User: The target is Clostridium ribosomal-protein-S5-alanine N-acetyltransferase: MSIRIIPINKKDGQDLLKFEIDNRSFFEESCIPRGDEYYDENNFKEILKELIKEQEQGIHYMYLIKDNNDEIVGRINLVDIIRGNMNKAELGYRIAKDHNGRGYGKTAVELVLGEALNIHKLHRIEAGTAIENIASQIVLESSGFRKVGIYNKYIYLNGQWDDSLIYEIILS

The starting nanobody, numbered sequentially, is: QVQLVESGGGLVQPRGSLRLSCAASGFTFSIFFMSWYRQAPGKEREMVSTINIKSGKTNYSDSVKGRFTISRDNAKNTVYLHMNSLKPEDTAVYYCNAETPFSSPWGQGTQVTVSS

Every structure and verdict here comes from prediction rather than measurement.

Does tyrosine in place of the binder's Phe32 strengthen binding?

Reply: No, predicted binding gets far weaker. Phe32, in CDR1, rests against the target's Ile47, Glu50 and Leu51, whereas the tyrosine design has no reliable pose. The added hydroxyl may fit poorly in this partly greasy patch. The starting design remains the baseline.

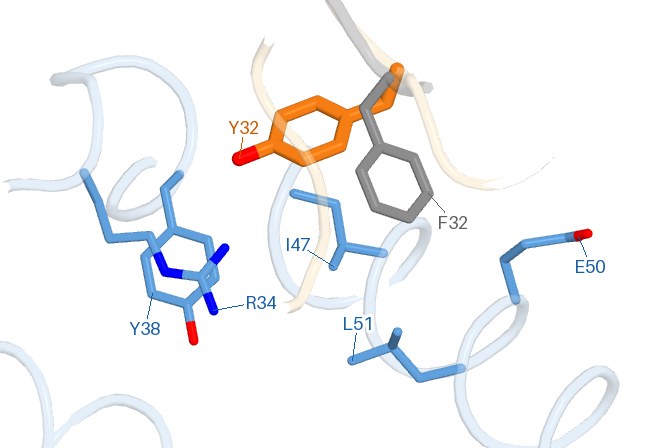
Tyrosine (orange) in place of Phe32 (gray), overlaid on the earlier pose, with target Ile47, Glu50 and Leu51 (blue). Here and below, any dashes link polar atoms that lie close in one sampled model; only those that persist from model to model count as bonds in the text.

User: Does lysine in place of Phe32 outperform the baseline?

Reply: Yes, by a large predicted margin, and it becomes the baseline. Lysine keeps the contacts with target Ile47 and Glu50, leaves Leu51 and forms a salt bridge with Glu54. Its slim chain and positive tip plausibly suit this acidic helix. The pose also shifts: binder Ser30 loses its hydrogen bonds, while binder Tyr37 reaches target Gly35 and Asp36.

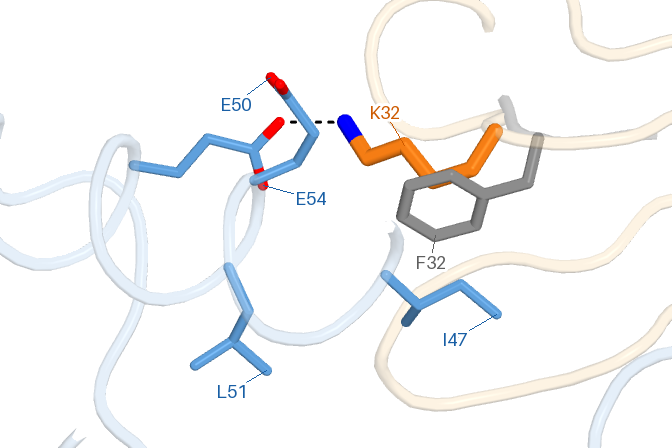
Lysine in place of Phe32, with target Ile47, Glu50, Leu51 and Glu54.

User: Do asparagine in place of Thr50 and glutamine in place of Ser103 make a better or a worse binder?

Reply: A worse one, as modelled, so neither is kept. In CDR2, asparagine touches target Glu37 as threonine does and adds a hydrogen bond, but binder Tyr37 loses its bond to Glu37's backbone. In CDR3, position 103 keeps its backbone bond to target Arg34. Neither mutation can be blamed separately.

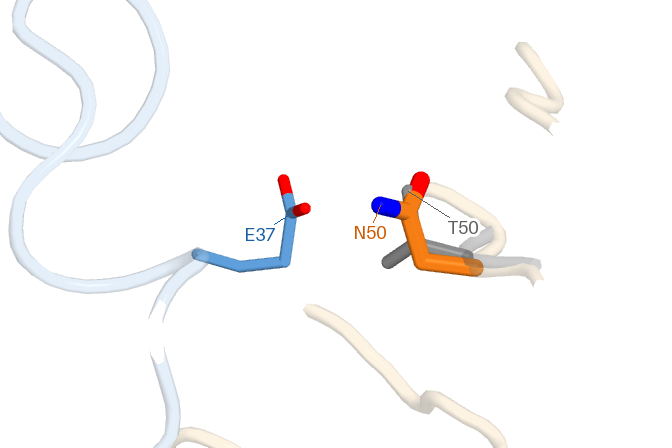
Asparagine in place of Thr50, with target Glu37.

User: Is arginine in place of Lys32 worth pursuing?

Reply: No, it is predicted to bind far worse. Lysine's fit against target Ile47, Glu50 and Glu54 gives way to an uncertain placement, suggesting that positive charge alone is insufficient.

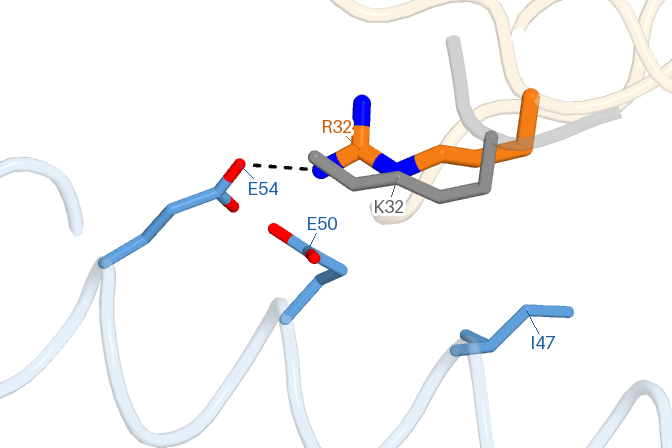
Arginine in place of Lys32, with target Ile47, Glu50 and Glu54.

User: True or false: aspartate in place of Ser104 changes binding very little.

Reply: False; computed binding deteriorates sharply. This CDR3 serine touches target Arg34 and hydrogen-bonds to Gly35's backbone. With aspartate, no dependable pose emerges, perhaps because a carboxylate sits badly near backbone oxygens.

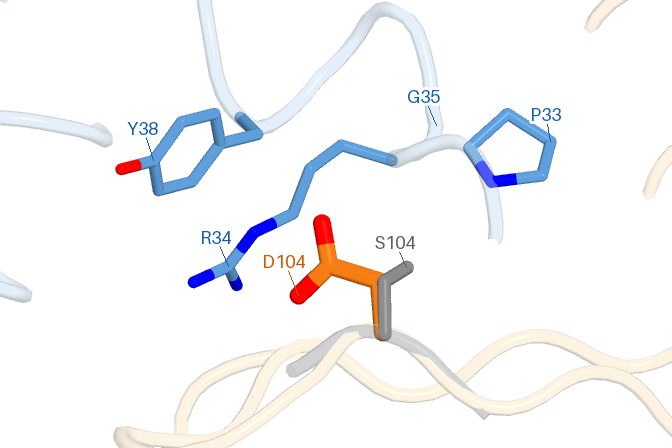
Aspartate in place of Ser104, overlaid on the earlier pose, with target Arg34 and Gly35.

User: Does tyrosine in place of Phe27, together with aspartate in place of Ser104, strengthen binding?

Reply: No, predicted binding gets much weaker, and the pose is uncertain. Phe27, in CDR1, has no consistent target contact in the baseline. Asp104 already causes such a loss alone, so this says little about tyrosine.

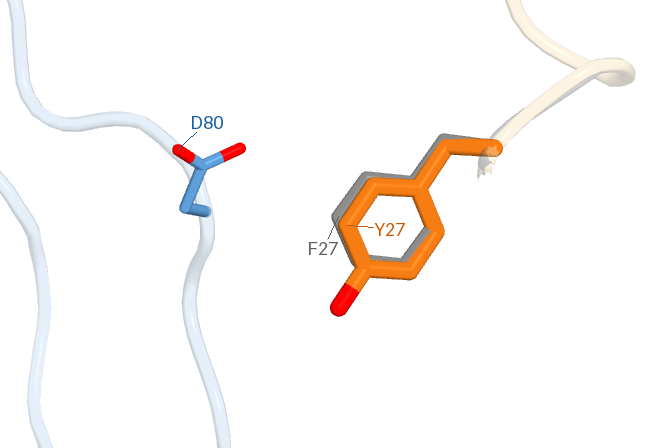
Tyrosine in place of Phe27, overlaid on the earlier pose, with target Asp80.

User: Does aspartate in place of Ser103 outperform the baseline?

Reply: Yes, it is predicted to, and it joins Lys32 in the baseline. Either residue bonds to target Arg34 through its own backbone. Elsewhere, binder Phe27 gains contact with target Asp80, and binder Ser104 loses its bond to target Gly35. These contacts do not clearly explain the gain.

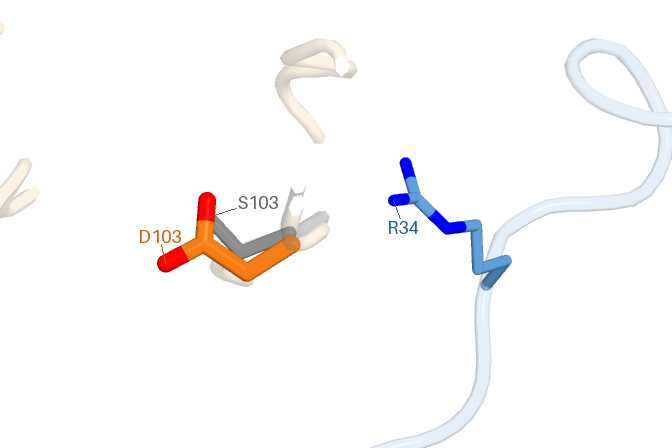
Aspartate in place of Ser103, with target Arg34.

User: Is the binder better or worse with tyrosine in place of Phe33 and serine in place of Asp103?

Reply: Far worse, by prediction. Phe33, in CDR1, lies against target Asn43, Glu46 and Ile47, while the new design cannot be placed confidently. An earlier baseline docks with Ser103, so suspicion falls mainly on tyrosine's added hydroxyl.

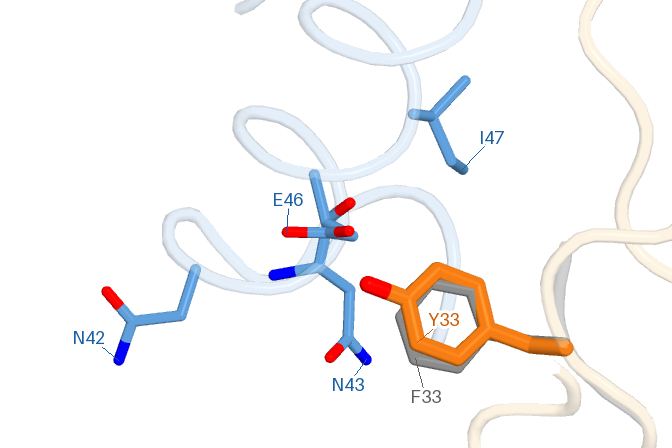
Tyrosine in place of Phe33, overlaid on the earlier pose, with target Asn43, Glu46 and Ile47.

User: Is leucine in place of Phe33, with threonine in place of Asn59, worth pursuing?

Reply: Yes, it is expected to bind better, and both mutations enter the baseline. Leucine keeps target Asn43 and Ile47 and trades Glu46 for Glu37. In CDR2, Thr59 grazes that glutamate, where asparagine has no lasting contact. Binder Thr50 gains a hydrogen bond to target Glu37, and binder Pro101 a backbone bond to target Arg75. The smaller leucine may allow closer seating, but the two mutations' effects cannot be separated.

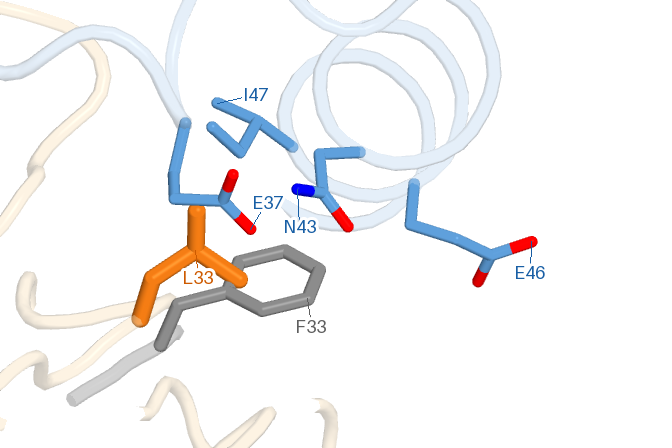
Leucine in place of Phe33, with target Glu37, Asn43, Glu46 and Ile47.

User: True or false: phenylalanine in place of Glu99 makes little difference to binding.

Reply: False; modelled binding deteriorates greatly. Glu99, in CDR3, forms a salt bridge with target Arg34, bonds to Gly35's backbone and touches Tyr38. A phenyl ring can supply neither polar interaction, which may explain why no convincing pose remains.

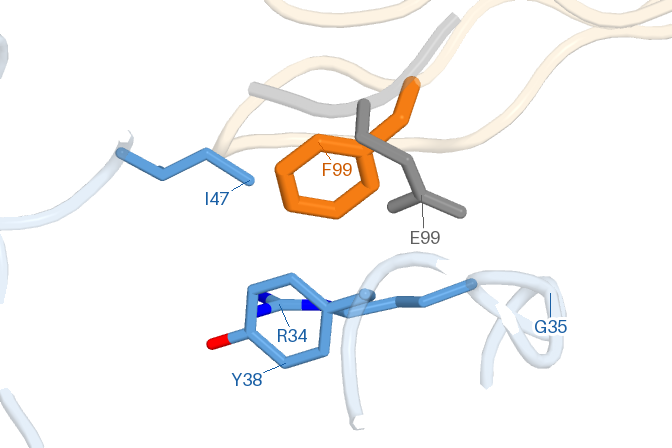
Phenylalanine in place of Glu99, with target Arg34, Gly35 and Tyr38.

User: Does lysine in place of Ser35 strengthen binding?

Reply: No, predicted binding gets far weaker. The binder's serine only brushes target Glu37. Lysine offers a complementary charge but yields no reliable pose, possibly for lack of room.

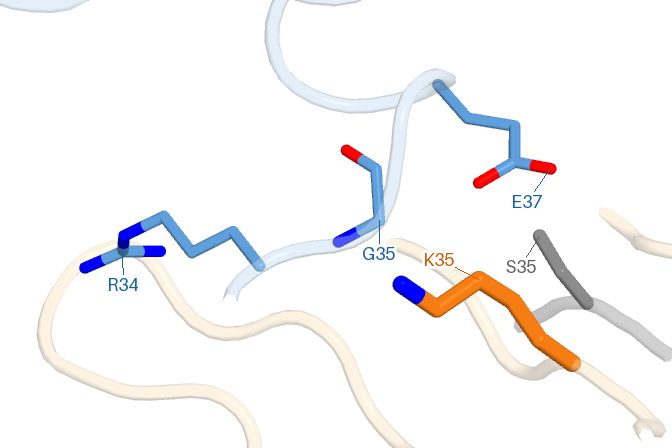
Lysine in place of Ser35, with target Arg34, Gly35 and Glu37.

User: Does asparagine in place of Asp103 outperform the baseline?

Reply: No, they perform alike in prediction, so Asp103 stays. The backbone bond to target Arg34 persists, and a negative charge here appears unnecessary.

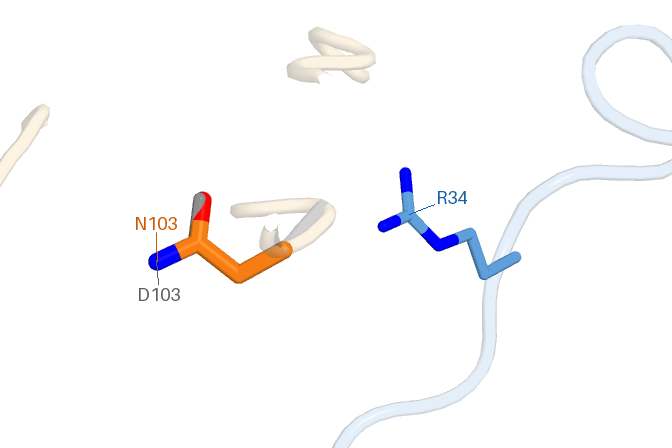
Asparagine in place of Asp103, with target Arg34.

User: Does glycine in place of Leu33 give a better or a worse binder?

Reply: A much worse one, as computed. Leucine's contacts with target Glu37, Asn43 and Ile47 vanish, and binder Tyr37, Met47 and Thr50 each lose an interaction with Glu37. A nonpolar side chain here seems to support the neighbouring contacts too.

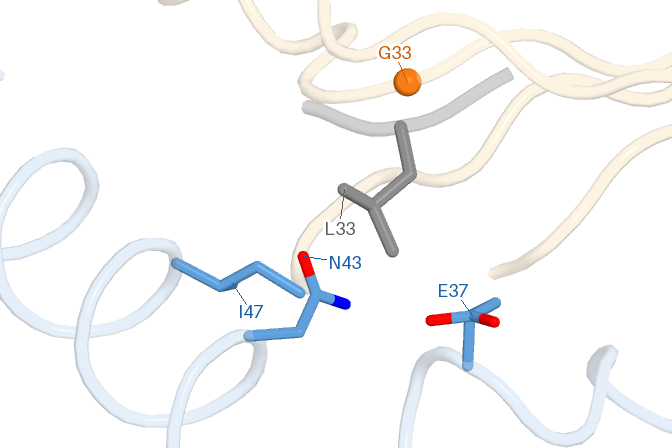
Glycine in place of Leu33, with target Glu37, Asn43 and Ile47.

User: Is tyrosine in place of Thr50 worth pursuing?

Reply: No, its predicted binding is far worse. Tyrosine still touches target Glu37 but hydrogen-bonds to Asn43 instead. Binder Ser35 and Tyr37 form new bonds to Glu37, while Tyr37 loses its bond to that residue's backbone and binder Pro101 leaves target Ile47. The large ring probably forces a poorer arrangement despite the new bonds.

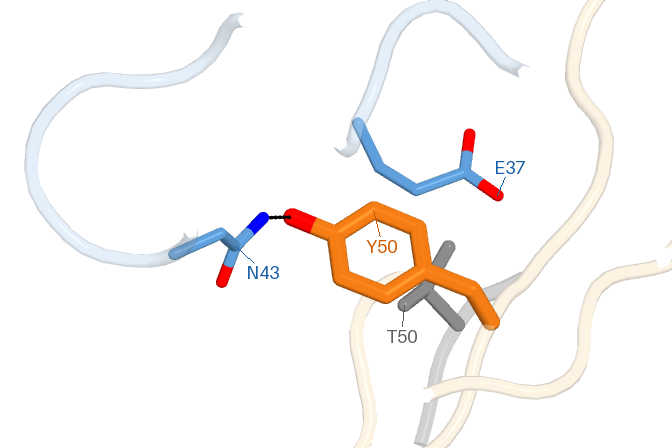
Tyrosine in place of Thr50, with target Glu37 and Asn43.

User: True or false: threonine in place of Pro101 hardly changes binding.

Reply: False; expected binding deteriorates steeply. Threonine retains the backbone bond to target Arg34 but loses proline's bond to Arg75 and its packing against Ile47 and Leu51. Binder Phe102 also loses contacts with target Arg34 and Leu51. Proline's rigid, nonpolar ring likely both fills this patch and shapes CDR3.

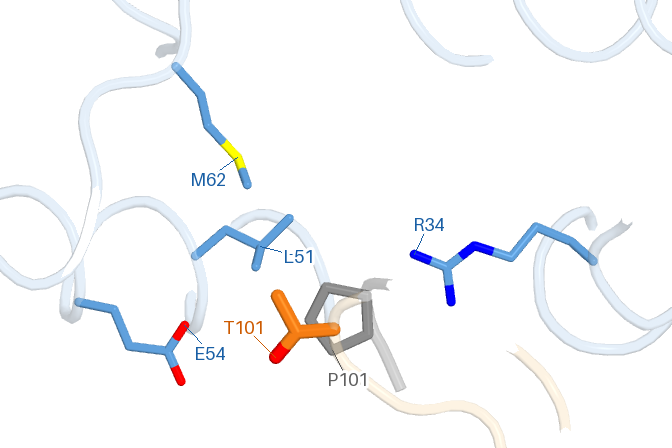
Threonine in place of Pro101, with the old binder overlaid on the new pose, beside target Arg34 and Leu51.

User: On the current baseline, does arginine in place of Lys32 strengthen binding?

Reply: No, predicted binding again gets far weaker. This time arginine reproduces lysine's contacts, including the salt bridge to target Glu54. However, binder Phe27 and Phe29 part from target Asp80 and Ile59, respectively, and binder Thr50 loses its bond to target Glu37. The broader tip may disturb the seating elsewhere.

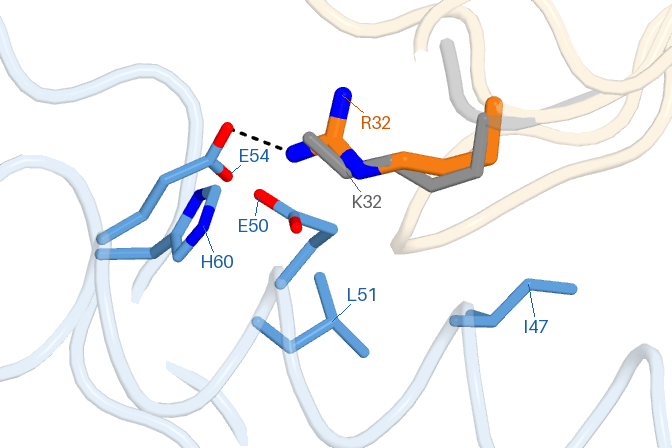
Arginine in place of Lys32, with target Ile47, Glu50, Leu51, Glu54 and His60.

User: Does glutamine in place of Glu99 outperform the baseline?

Reply: No, it is predicted to underperform. The salt bridge with target Arg34 becomes a hydrogen bond, the bond to Gly35 disappears, and contacts around Glu37 rearrange. Since glutamine has nearly the same shape, the charge probably matters.

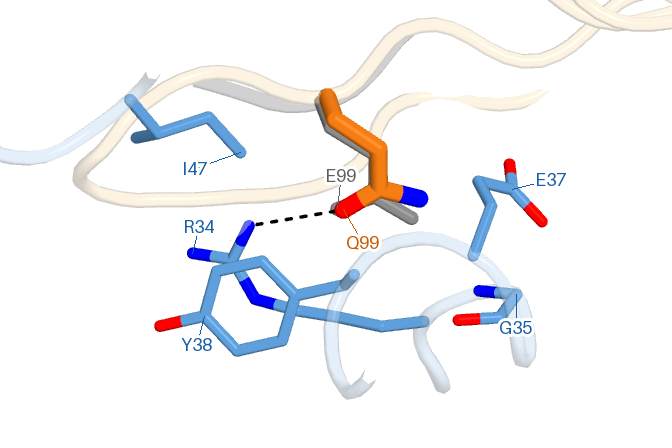
Glutamine in place of Glu99, with target Arg34, Gly35, Glu37 and Tyr38.

User: Which design is best overall?

Reply: The one carrying Lys32, Leu33, Thr59 and Asp103, which has a confidently modelled interface and far better predicted binding than the start.

Its sequence is: QVQLVESGGGLVQPRGSLRLSCAASGFTFSIKLMSWYRQAPGKEREMVSTINIKSGKTTYSDSVKGRFTISRDNAKNTVYLHMNSLKPEDTAVYYCNAETPFDSPWGQGTQVTVSS

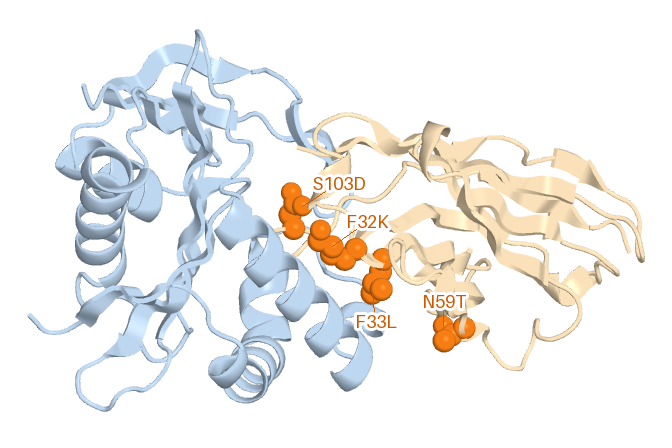
The final complex, with the target pale blue, the binder pale orange and the changed side chains as orange spheres.

User: What does this target want from a binder?

Reply: The predictions favor a CDR3 that holds target Arg34 through a negative charge at 99 and backbone bonds from 100 to 103. Binder Pro101 and Phe102 cover nonpolar surface that includes target Ile47, Leu51, Met62 and Val79, and aspartate or asparagine serves at 103.

In CDR1, they favor lysine at 32, reaching target Glu54, and a moderately sized nonpolar residue such as leucine at 33. Around target Glu37, they favor keeping the binder's small Ser35 and Thr50 alongside its framework residues Tyr37 and Met47.

In the binder, they argue against tyrosine or arginine at 32, glycine and probably tyrosine at 33, lysine at 35, tyrosine at 50, a neutral residue at 99, threonine at 101 and aspartate at 104. A complementary charge appears to help only where the side chain also fits.